# Design review: a minibinder for a CENP-V/GFA domain

The starting design is a 68-residue helical minibinder that lays its third helix across a CENP-V/GFA domain-containing protein from Dothideomycetes.

Target sequence, possibly one domain of the protein: MSTYKGVCHCKHHQWEVTLNDEQSKHILCHCDTCKILGGGAFTMNQIIPKSALKITQGGEPSKYTYKGDSGNSVDCYYCPHCTTHIYHHQQVMGPDTIILRTSLLPEGRKNFDVGAEIYGKDKMKWEKEVAHTFDVLPPQ

Starting binder: GEEQELFNRYAEESNRLVKAGEYDAALEVLKEMKRLFPDDEDFQMVQLAYRILNPGFAGQIEEMLRQR

Predicted complex (target, then binder):
Amino acid sequence: MSTYKGVCHCKHHQWEVTLNDEQSKHILCHCDTCKILGGGAFTMNQIIPKSALKITQGGEPSKYTYKGDSGNSVDCYYCPHCTTHIYHHQQVMGPDTIILRTSLLPEGRKNFDVGAEIYGKDKMKWEKEVAHTFDVLPPQ
Amino acid sequence: GEEQELFNRYAEESNRLVKAGEYDAALEVLKEMKRLFPDDEDFQMVQLAYRILNPGFAGQIEEMLRQR
Repeated sequence: MSTYKGVCHCKHHQWEVTLNDEQSKHILCHCDTCKILGGGAFTMNQIIPKSALKITQGGEPSKYTYKGDSGNSVDCYYCPHCTTHIYHHQQVMGPDTIILRTSLLPEGRKNFDVGAEIYGKDKMKWEKEVAHTFDVLPPQ
Repeated sequence: GEEQELFNRYAEESNRLVKAGEYDAALEVLKEMKRLFPDDEDFQMVQLAYRILNPGFAGQIEEMLRQR
């Protein structure tokens, strides 16, 4: 288990996350929602227990909620001062599982490998595969 | 809709069983979810999250997903 620090762009929100070796990897999500919300070709994520995340400064992040194609909610947690998206929670995963933006961990940006790519059906034609790519989600 | 509510009840039951470590029972719920919602993206996210978070259960889920 390793503890990584995270900080939003304006530094108002700060957190720590405790990850095992298998969790210390990026999952790249290529879905259209990730492109829209993130402003890039993909987002870099990991699925973790909510208890692994501790907000150390800034208190509860602001929340933006949308409904996926199935009608189930997704709650996105972000810093209202700089718009940094810290994590999201999908209703279908239950209350104790979150998806953390691993690109916001300095160690993640520098050192994490890519463990998988999801929503490969939405990858842009110019992108190369950097890890095993699933059309939607594993297994395929 | 009614299908959405049914899915959510199965998802909640499987989550409760996984948290309790009742993997054989959780697997039976997941089998029924696979039968009823085989291409549902929420089902695929749920089973993926269980495999990532529960290494002791992951092999049973992976075997179930390979069955026809």

Along binder helix 3, M45 and V46 cover target M93 and V92, while L48, I52 and L53 gather around the target strand carrying I47. Binder E41 hydrogen-bonds to target Y119, and binder D42 to target S70 and N72. Binder Q44, Q47 and L65 follow the target loop from L137 to P139. From helix 1, Q4 and N8 hydrogen-bond to target N72, and K19 forms a salt bridge with target D96.

All structures and binding effects here are computed, and confirming them would take experiments. Each variant is built on the best design so far, the incumbent, and compared with it.

## 1. V46M

Variant V46M shows essentially no change in predicted affinity. Methionine rests against target V92 just as valine does, so the longer hydrophobic chain finds no new partner. The starting design remains the incumbent.

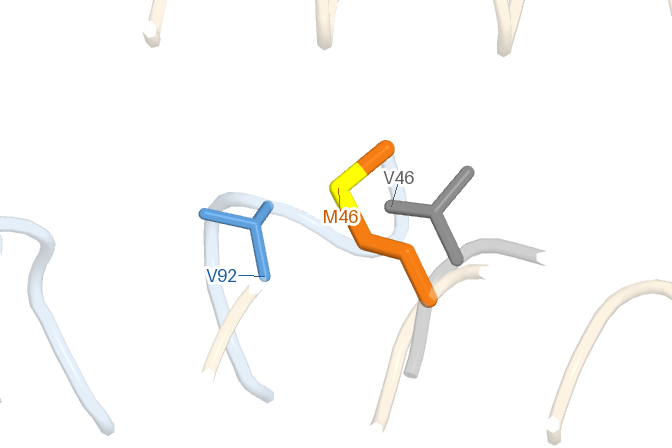
V46M beside target V92, with the old side chain gray, the new one orange and target residues blue. These views use one predicted model apiece and draw its polar contacts as dashes; the description keeps to bonds found in a majority of the models.

## 2. N8D+Q47M

For N8D+Q47M, predicted affinity stays level with the incumbent's. Binder position 8 loses its hydrogen bond to target N72, and position 47 its bond to the backbone of target P138. A new salt bridge between binder E41 and target K121 may compensate, or the lost bonds may be worth little. Neither substitution is kept.

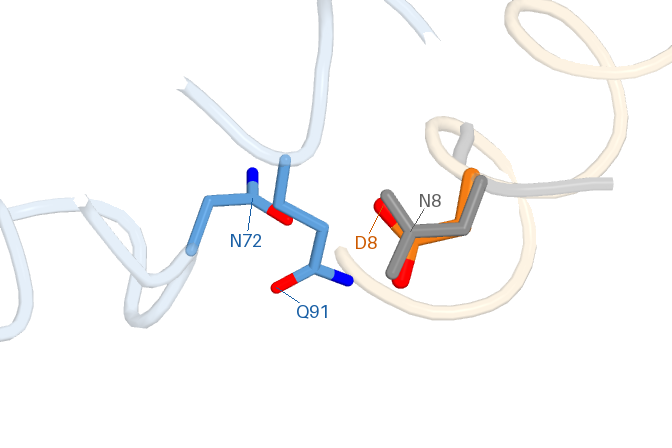
N8D with target N72 and Q91.

## 3. N15H+V46I

With N15H+V46I, modelled binding comes out stronger than for the incumbent. On helix 1, N15 only grazes target M93, while histidine also brushes target P95 and D96. Isoleucine keeps valine's contact with target V92. Binder F7 loosens from target V92, and binder D42 loses its hydrogen bond to target N72. These contacts do not explain the gain or assign it to either substitution. Both are carried forward.

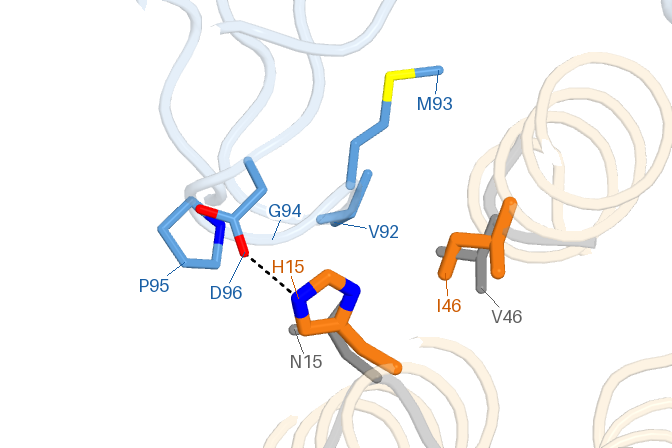
N15H+V46I along target V92 to D96.

## 4. F7V+D40N+I46V+L65R

Variant F7V+D40N+I46V+L65R leaves predicted affinity about unchanged. On helix 4, arginine preserves leucine's contact with target P139 and adds hydrogen bonds to the backbone of target P139 and Q140. Binder V46 still meets target V92, while binder V7 and N40 have no lasting target contact. The added bonds bring no net benefit in this combination, and the incumbent stands.

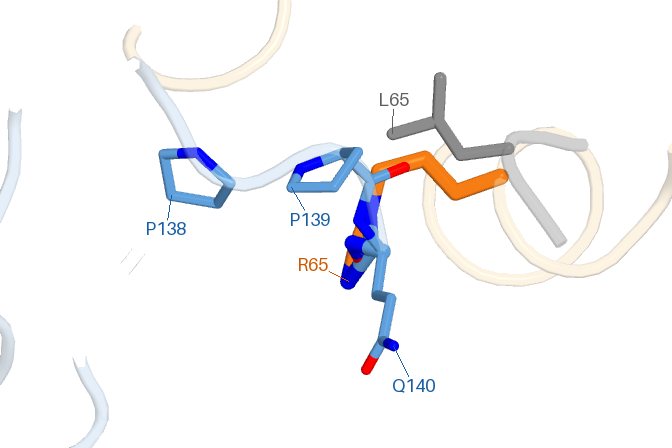
L65R with target P138, P139 and Q140.

## 5. E41Y+A49D

For E41Y+A49D, predicted affinity falls far below the incumbent's. The variant cannot be placed reliably, so its contacts are unknown. In the incumbent, E41 hydrogen-bonds to target Y119 and A49 sits against target I47. Losing that glutamate or pressing a charge against a hydrophobic side chain could each be costly.

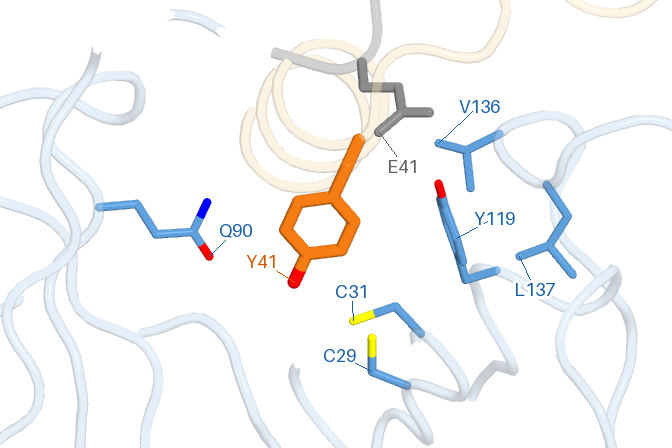
E41Y with nearby target residues, including Y119, V136 and L137.

## 6. E41L

With E41L, computed binding is weaker than for the incumbent. Leucine still lies against target Y119 and V136 but cannot hydrogen-bond to the tyrosine. This lone substitution suggests that the carboxylate supplies something hydrophobic contact does not replace.

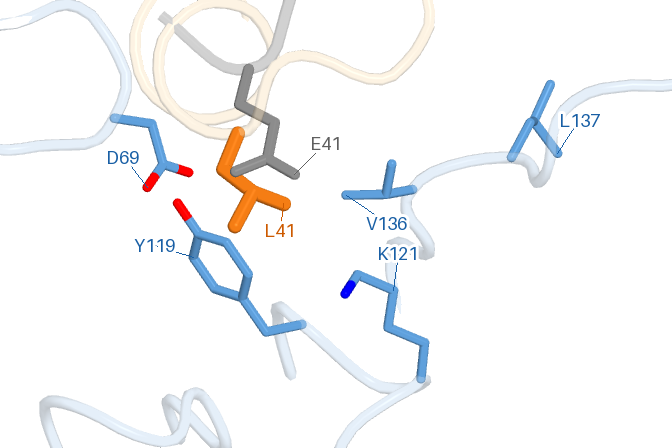
E41L among target D69, Y119, K121, V136 and L137.

## 7. E41Q+L53M

Variant E41Q+L53M shows a loss in predicted affinity. Glutamine keeps the hydrogen bond to target Y119 but gives up the charge and the contact with target V136. Methionine holds target I48, P49 and T97 but leaves target I47, and binder L48 parts from target P138. Either substitution could be responsible.

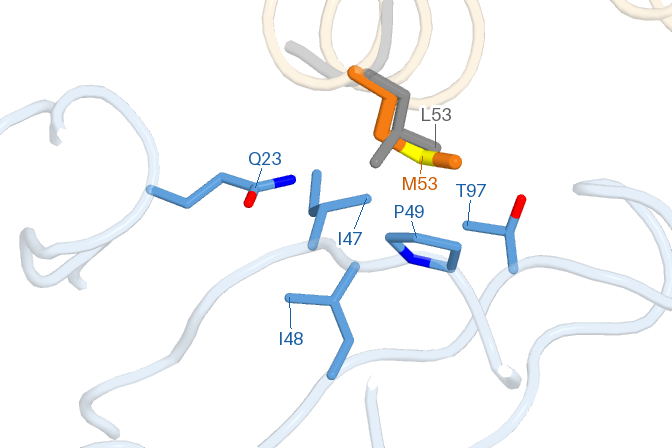
L53M with target Q23, I47, I48, P49 and T97.

## 8. E41D+D42F+R51E+L65K

For E41D+D42F+R51E+L65K, expected affinity drops steeply. The shorter D41 trades the hydrogen bond to target Y119 for a salt bridge with target K121. Binder F42 stays on target V92 but cannot bond to target S70, and binder positions 51 and 65 withdraw from target P139. Keeping a negative charge at position 41 does not rescue this combination.

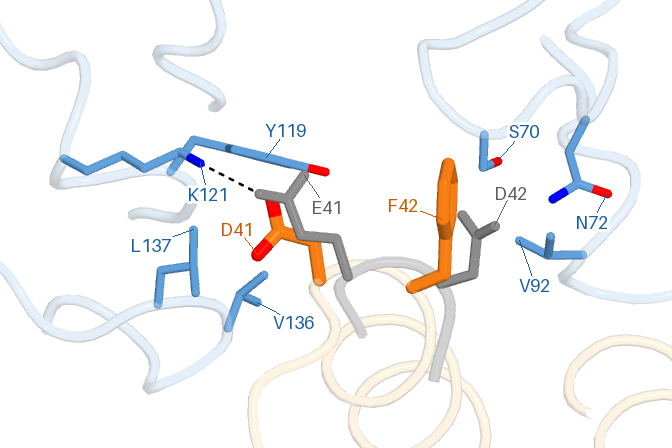
E41D+D42F with target residues including S70, V92, Y119 and K121.

## 9. Q4T+D42L

With Q4T+D42L, predicted binding comes out weaker than the incumbent's. Binder T4 gains a hydrogen bond to the backbone of target S70, which Q4 only skims. Leucine touches target N72 and V92 but lacks aspartate's bond to target S70, and binder E41 no longer sits snugly against target Y119. Disturbing this polar region may outweigh the new helix 1 contacts.

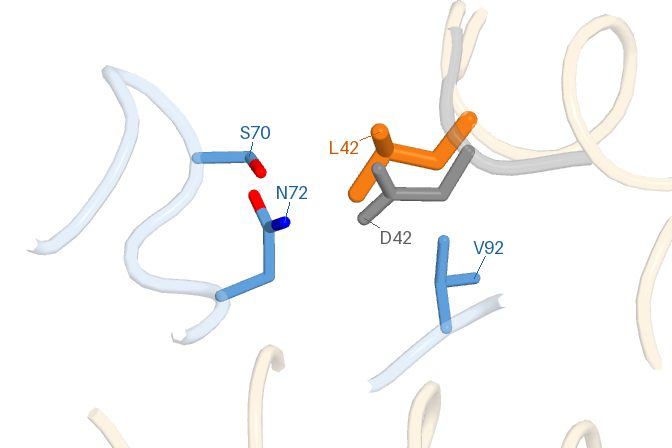
D42L with target S70, N72 and V92.

## 10. E41I+I46K+Q47W+A49Y

Variant E41I+I46K+Q47W+A49Y suffers a large loss in predicted affinity, and its position on the target is uncertain. It removes the side chains that hydrogen-bond to target Y119 and P138, puts a charge where isoleucine meets target V92, and adds a ring where alanine meets target I47. The effects cannot be separated.

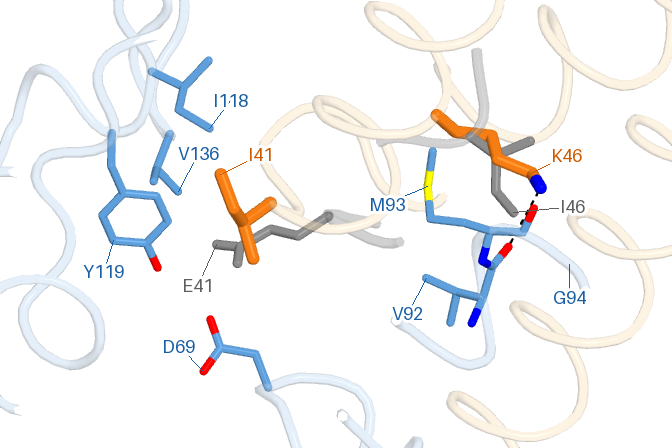
E41I+I46K with target residues including V92, M93, Y119 and V136.

## 11. L48F

For L48F, predicted affinity rises above the incumbent's. In the middle of helix 3, leucine touches target I47 and P138. Phenylalanine keeps both and reaches target I27, I118 and L137, so the ring appears to fill a hydrophobic hollow that leucine only partly occupies. L48F joins N15H+V46I in the incumbent.

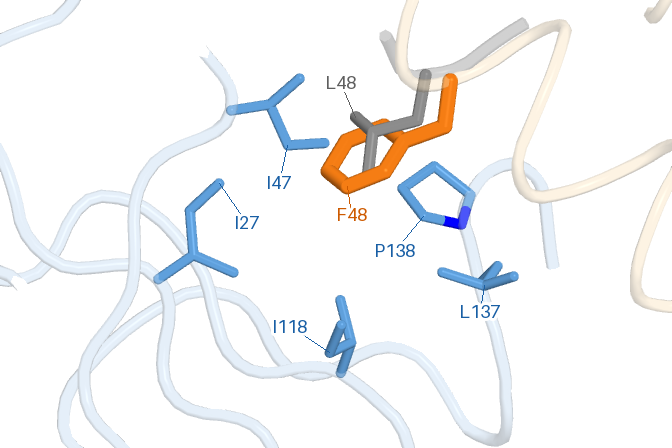
L48F among target I27, I47, I118, L137 and P138.

## 12. E41G+L53F

With E41G+L53F, modelled binding is far weaker than for the incumbent, and no dependable arrangement emerges. Glycine removes the side chain that engages target Y119 and V136. Phenylalanine may also fit poorly in leucine's place among target I47, I48, P49 and T97, though this pair cannot establish that.

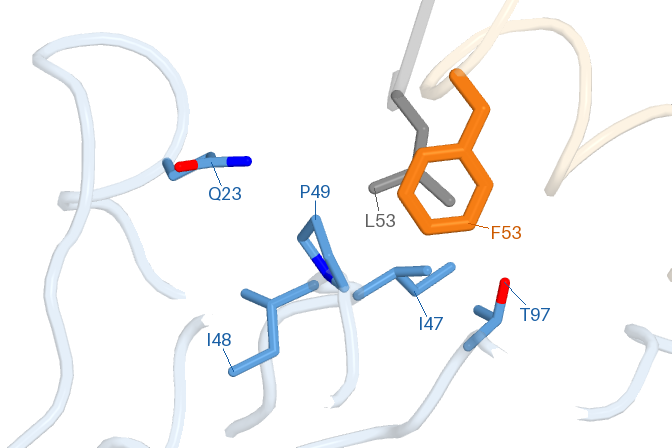
L53F with target Q23, I47, I48, P49 and T97.

## 13. D42F+L53K

Variant D42F+L53K brings a large predicted loss in affinity, with a complex too uncertain to read. Phenylalanine cannot reproduce aspartate's hydrogen bond to target S70, and lysine brings a charge to the largely nonpolar patch around target I47. Both are plausible causes.

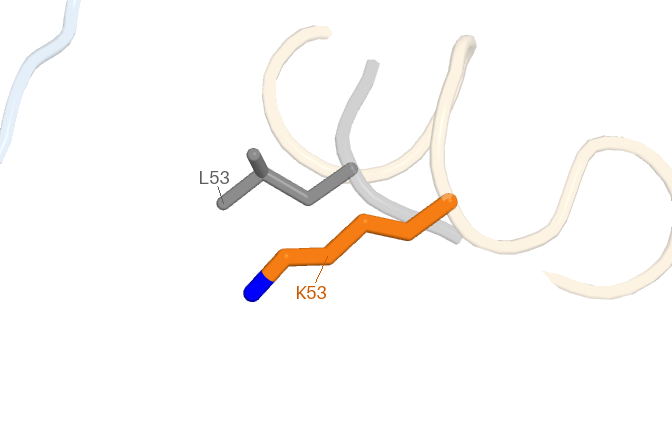
L53K, with the previous binder superimposed on the new pose.

## 14. K19R+E41R

For K19R+E41R, computed affinity falls relative to the incumbent. Binder R19 preserves the salt bridge with target D96. Binder R41 loses glutamate's hold on target Y119 and V136 and brings positive charge close to target K121, making it the likelier cause, although it is not tested alone.

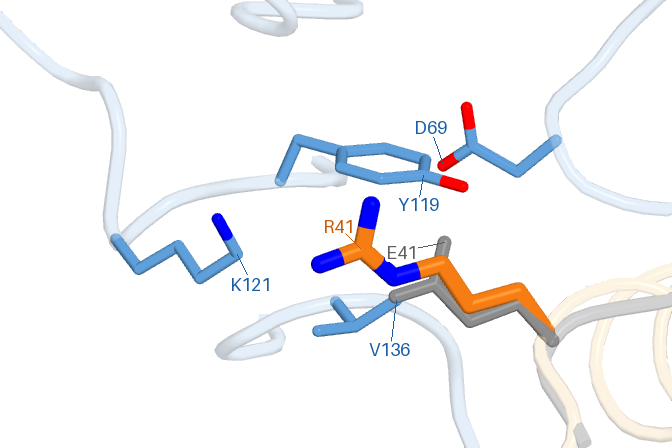
E41R with target D69, Y119, K121 and V136.

## 15. Y50F

With Y50F, predicted binding is about equal to the incumbent's. Although this position lies on helix 3, neither ring consistently touches the target, so the hydroxyl seems dispensable at the interface. The incumbent keeps Y50.

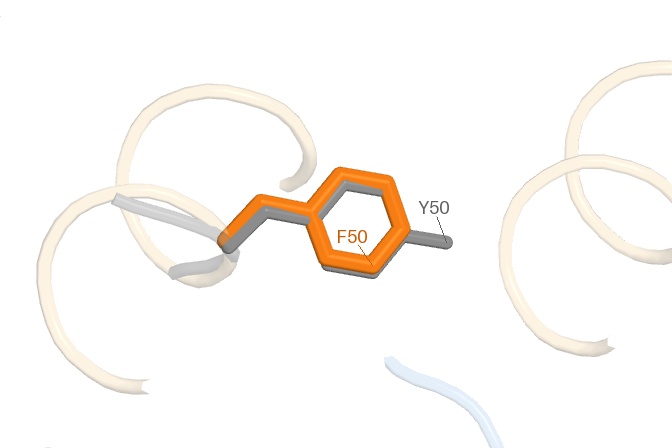
Y50F on the binder.

## 16. V29I+Q44Y+F48Y+R51Q

Variant V29I+Q44Y+F48Y+R51Q shows a gain in predicted affinity. Binder Y44 keeps glutamine's contact with target L137 and extends to target P139, and aromatic rings often pair well with proline. Binder Y48 retains target I27, I47 and P138 but loses target I118 and L137. Binder I29, on helix 2, and Q51 make no persistent target contact. Q44Y is a plausible contributor but is not isolated, and all four substitutions are carried forward.

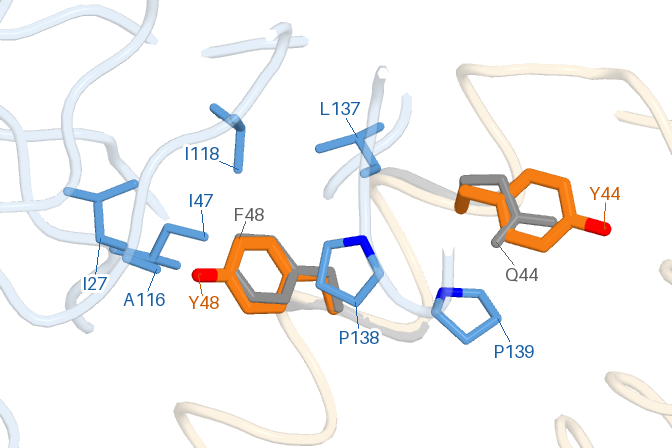
Q44Y+F48Y with target residues including I27, I47, L137, P138 and P139.

## 17. Y44H+Y48F+I52V+L53Y

For Y44H+Y48F+I52V+L53Y, expected affinity falls sharply, and the binder has no trustworthy placement. F48 serves well in an earlier incumbent, so suspicion rests on the others: a smaller ring facing target P139, a shorter side chain by target I47, and a bulky tyrosine replacing binder L53.

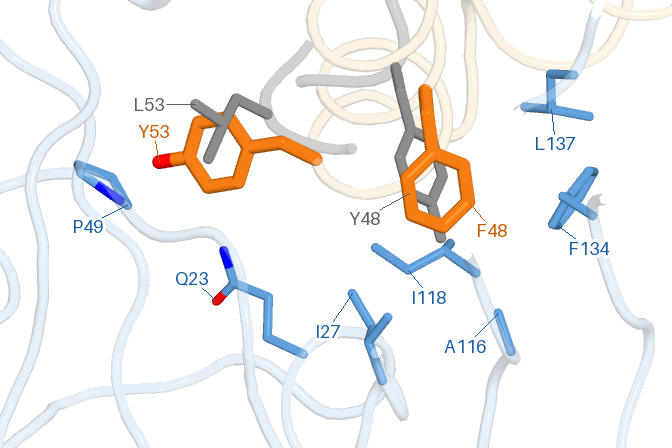
Y48F+L53Y with target residues including Q23, I27, P49 and I118.

## 18. I46R

With I46R, predicted binding comes out far weaker than for the incumbent. Arginine exchanges hydrophobic contact with target V92 for a hydrogen bond to its backbone. Binder H15, which in the incumbent bonds to the backbone of target V92 and G94, loses those bonds and shifts to target P95 and D96. The long, charged side chain probably both sacrifices packing and dislodges the histidine.

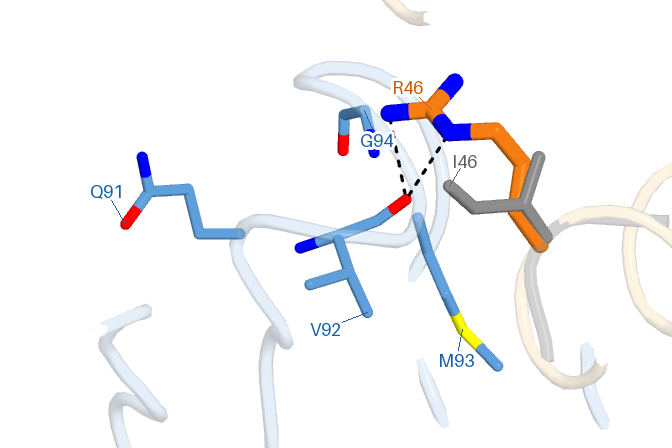
I46R along target Q91 to G94.

## 19. Q4T+E41G

Variant Q4T+E41G shows a large loss in computed affinity. Binder T4 bonds to the backbone of target S70, and the backbone of binder G41 bonds to target D69. However, glutamate's contacts with target Y119 and V136 vanish, and binder Y44 leaves target P139. Removing the glutamate is the likelier cause, consistent with E41L.

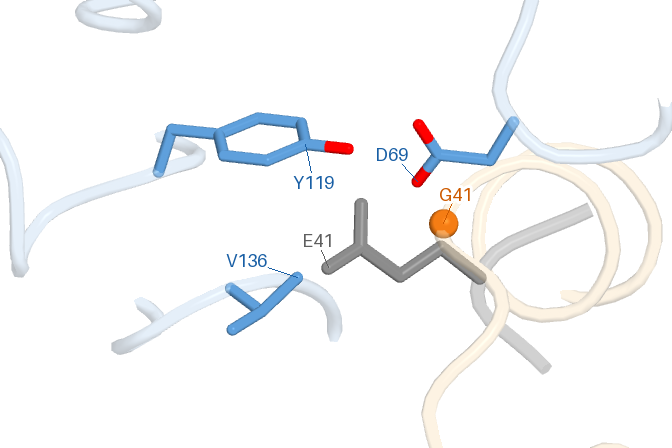
E41G with target D69, Y119 and V136.

## The final design and what the target wants

The best design is variant 16, which carries N15H+V29I+Q44Y+V46I+L48Y+R51Q relative to the start. It is predicted to bind far more strongly than the starting design, and its interface is modelled with confidence.

Final binder: GEEQELFNRYAEESHRLVKAGEYDAALEILKEMKRLFPDDEDFYMIQYAYQILNPGFAGQIEEMLRQR

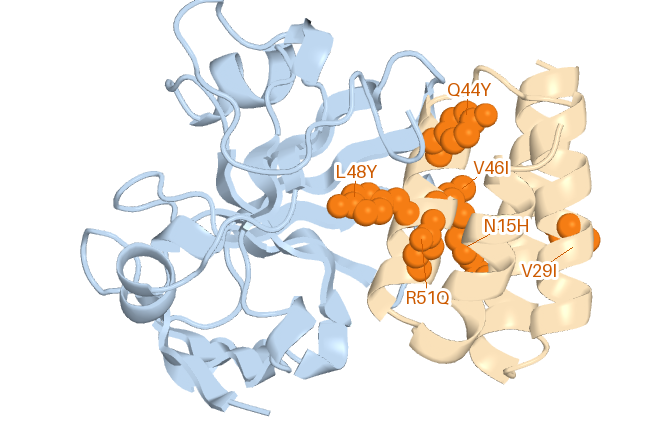
The final complex, with the target pale blue, the binder pale orange and side chains that differ from the start as orange spheres.

The predictions favor a hydrophobic face on binder helix 3. The clearest gain is an aromatic ring at position 48, reaching target I27, I47 and P138. Tyrosine at 44, against target L137 and P139, and histidine at 15, beside the backbone of target V92 and G94, each belong to an improved combination. Position 46 accepts valine, isoleucine or methionine against target V92. Binder M45, A49, I52 and L53 complete the face and are best retained, although M45 is never varied and the others change only in combinations.

The predictions also favor specific polar groups beside that face. Every variant replacing binder E41 fares worse, which suggests that glutamate's length and charge together suit the site near target Y119 and K121. Aspartate at 42, bonded to target S70, also appears preferable, though it is never replaced alone. Substitutions at binder positions 7, 8, 40, 47, 50 and 65 occur in variants with little predicted change, so these may offer more freedom.

The changes to avoid are those that remove the carboxylates at binder 41 and 42, introduce charge at 46, 49 or 53, or put large rings at 49 or 53. Of these, only E41L and I46R are tested singly. In these models, new hydrogen bonds elsewhere do not make up for such changes.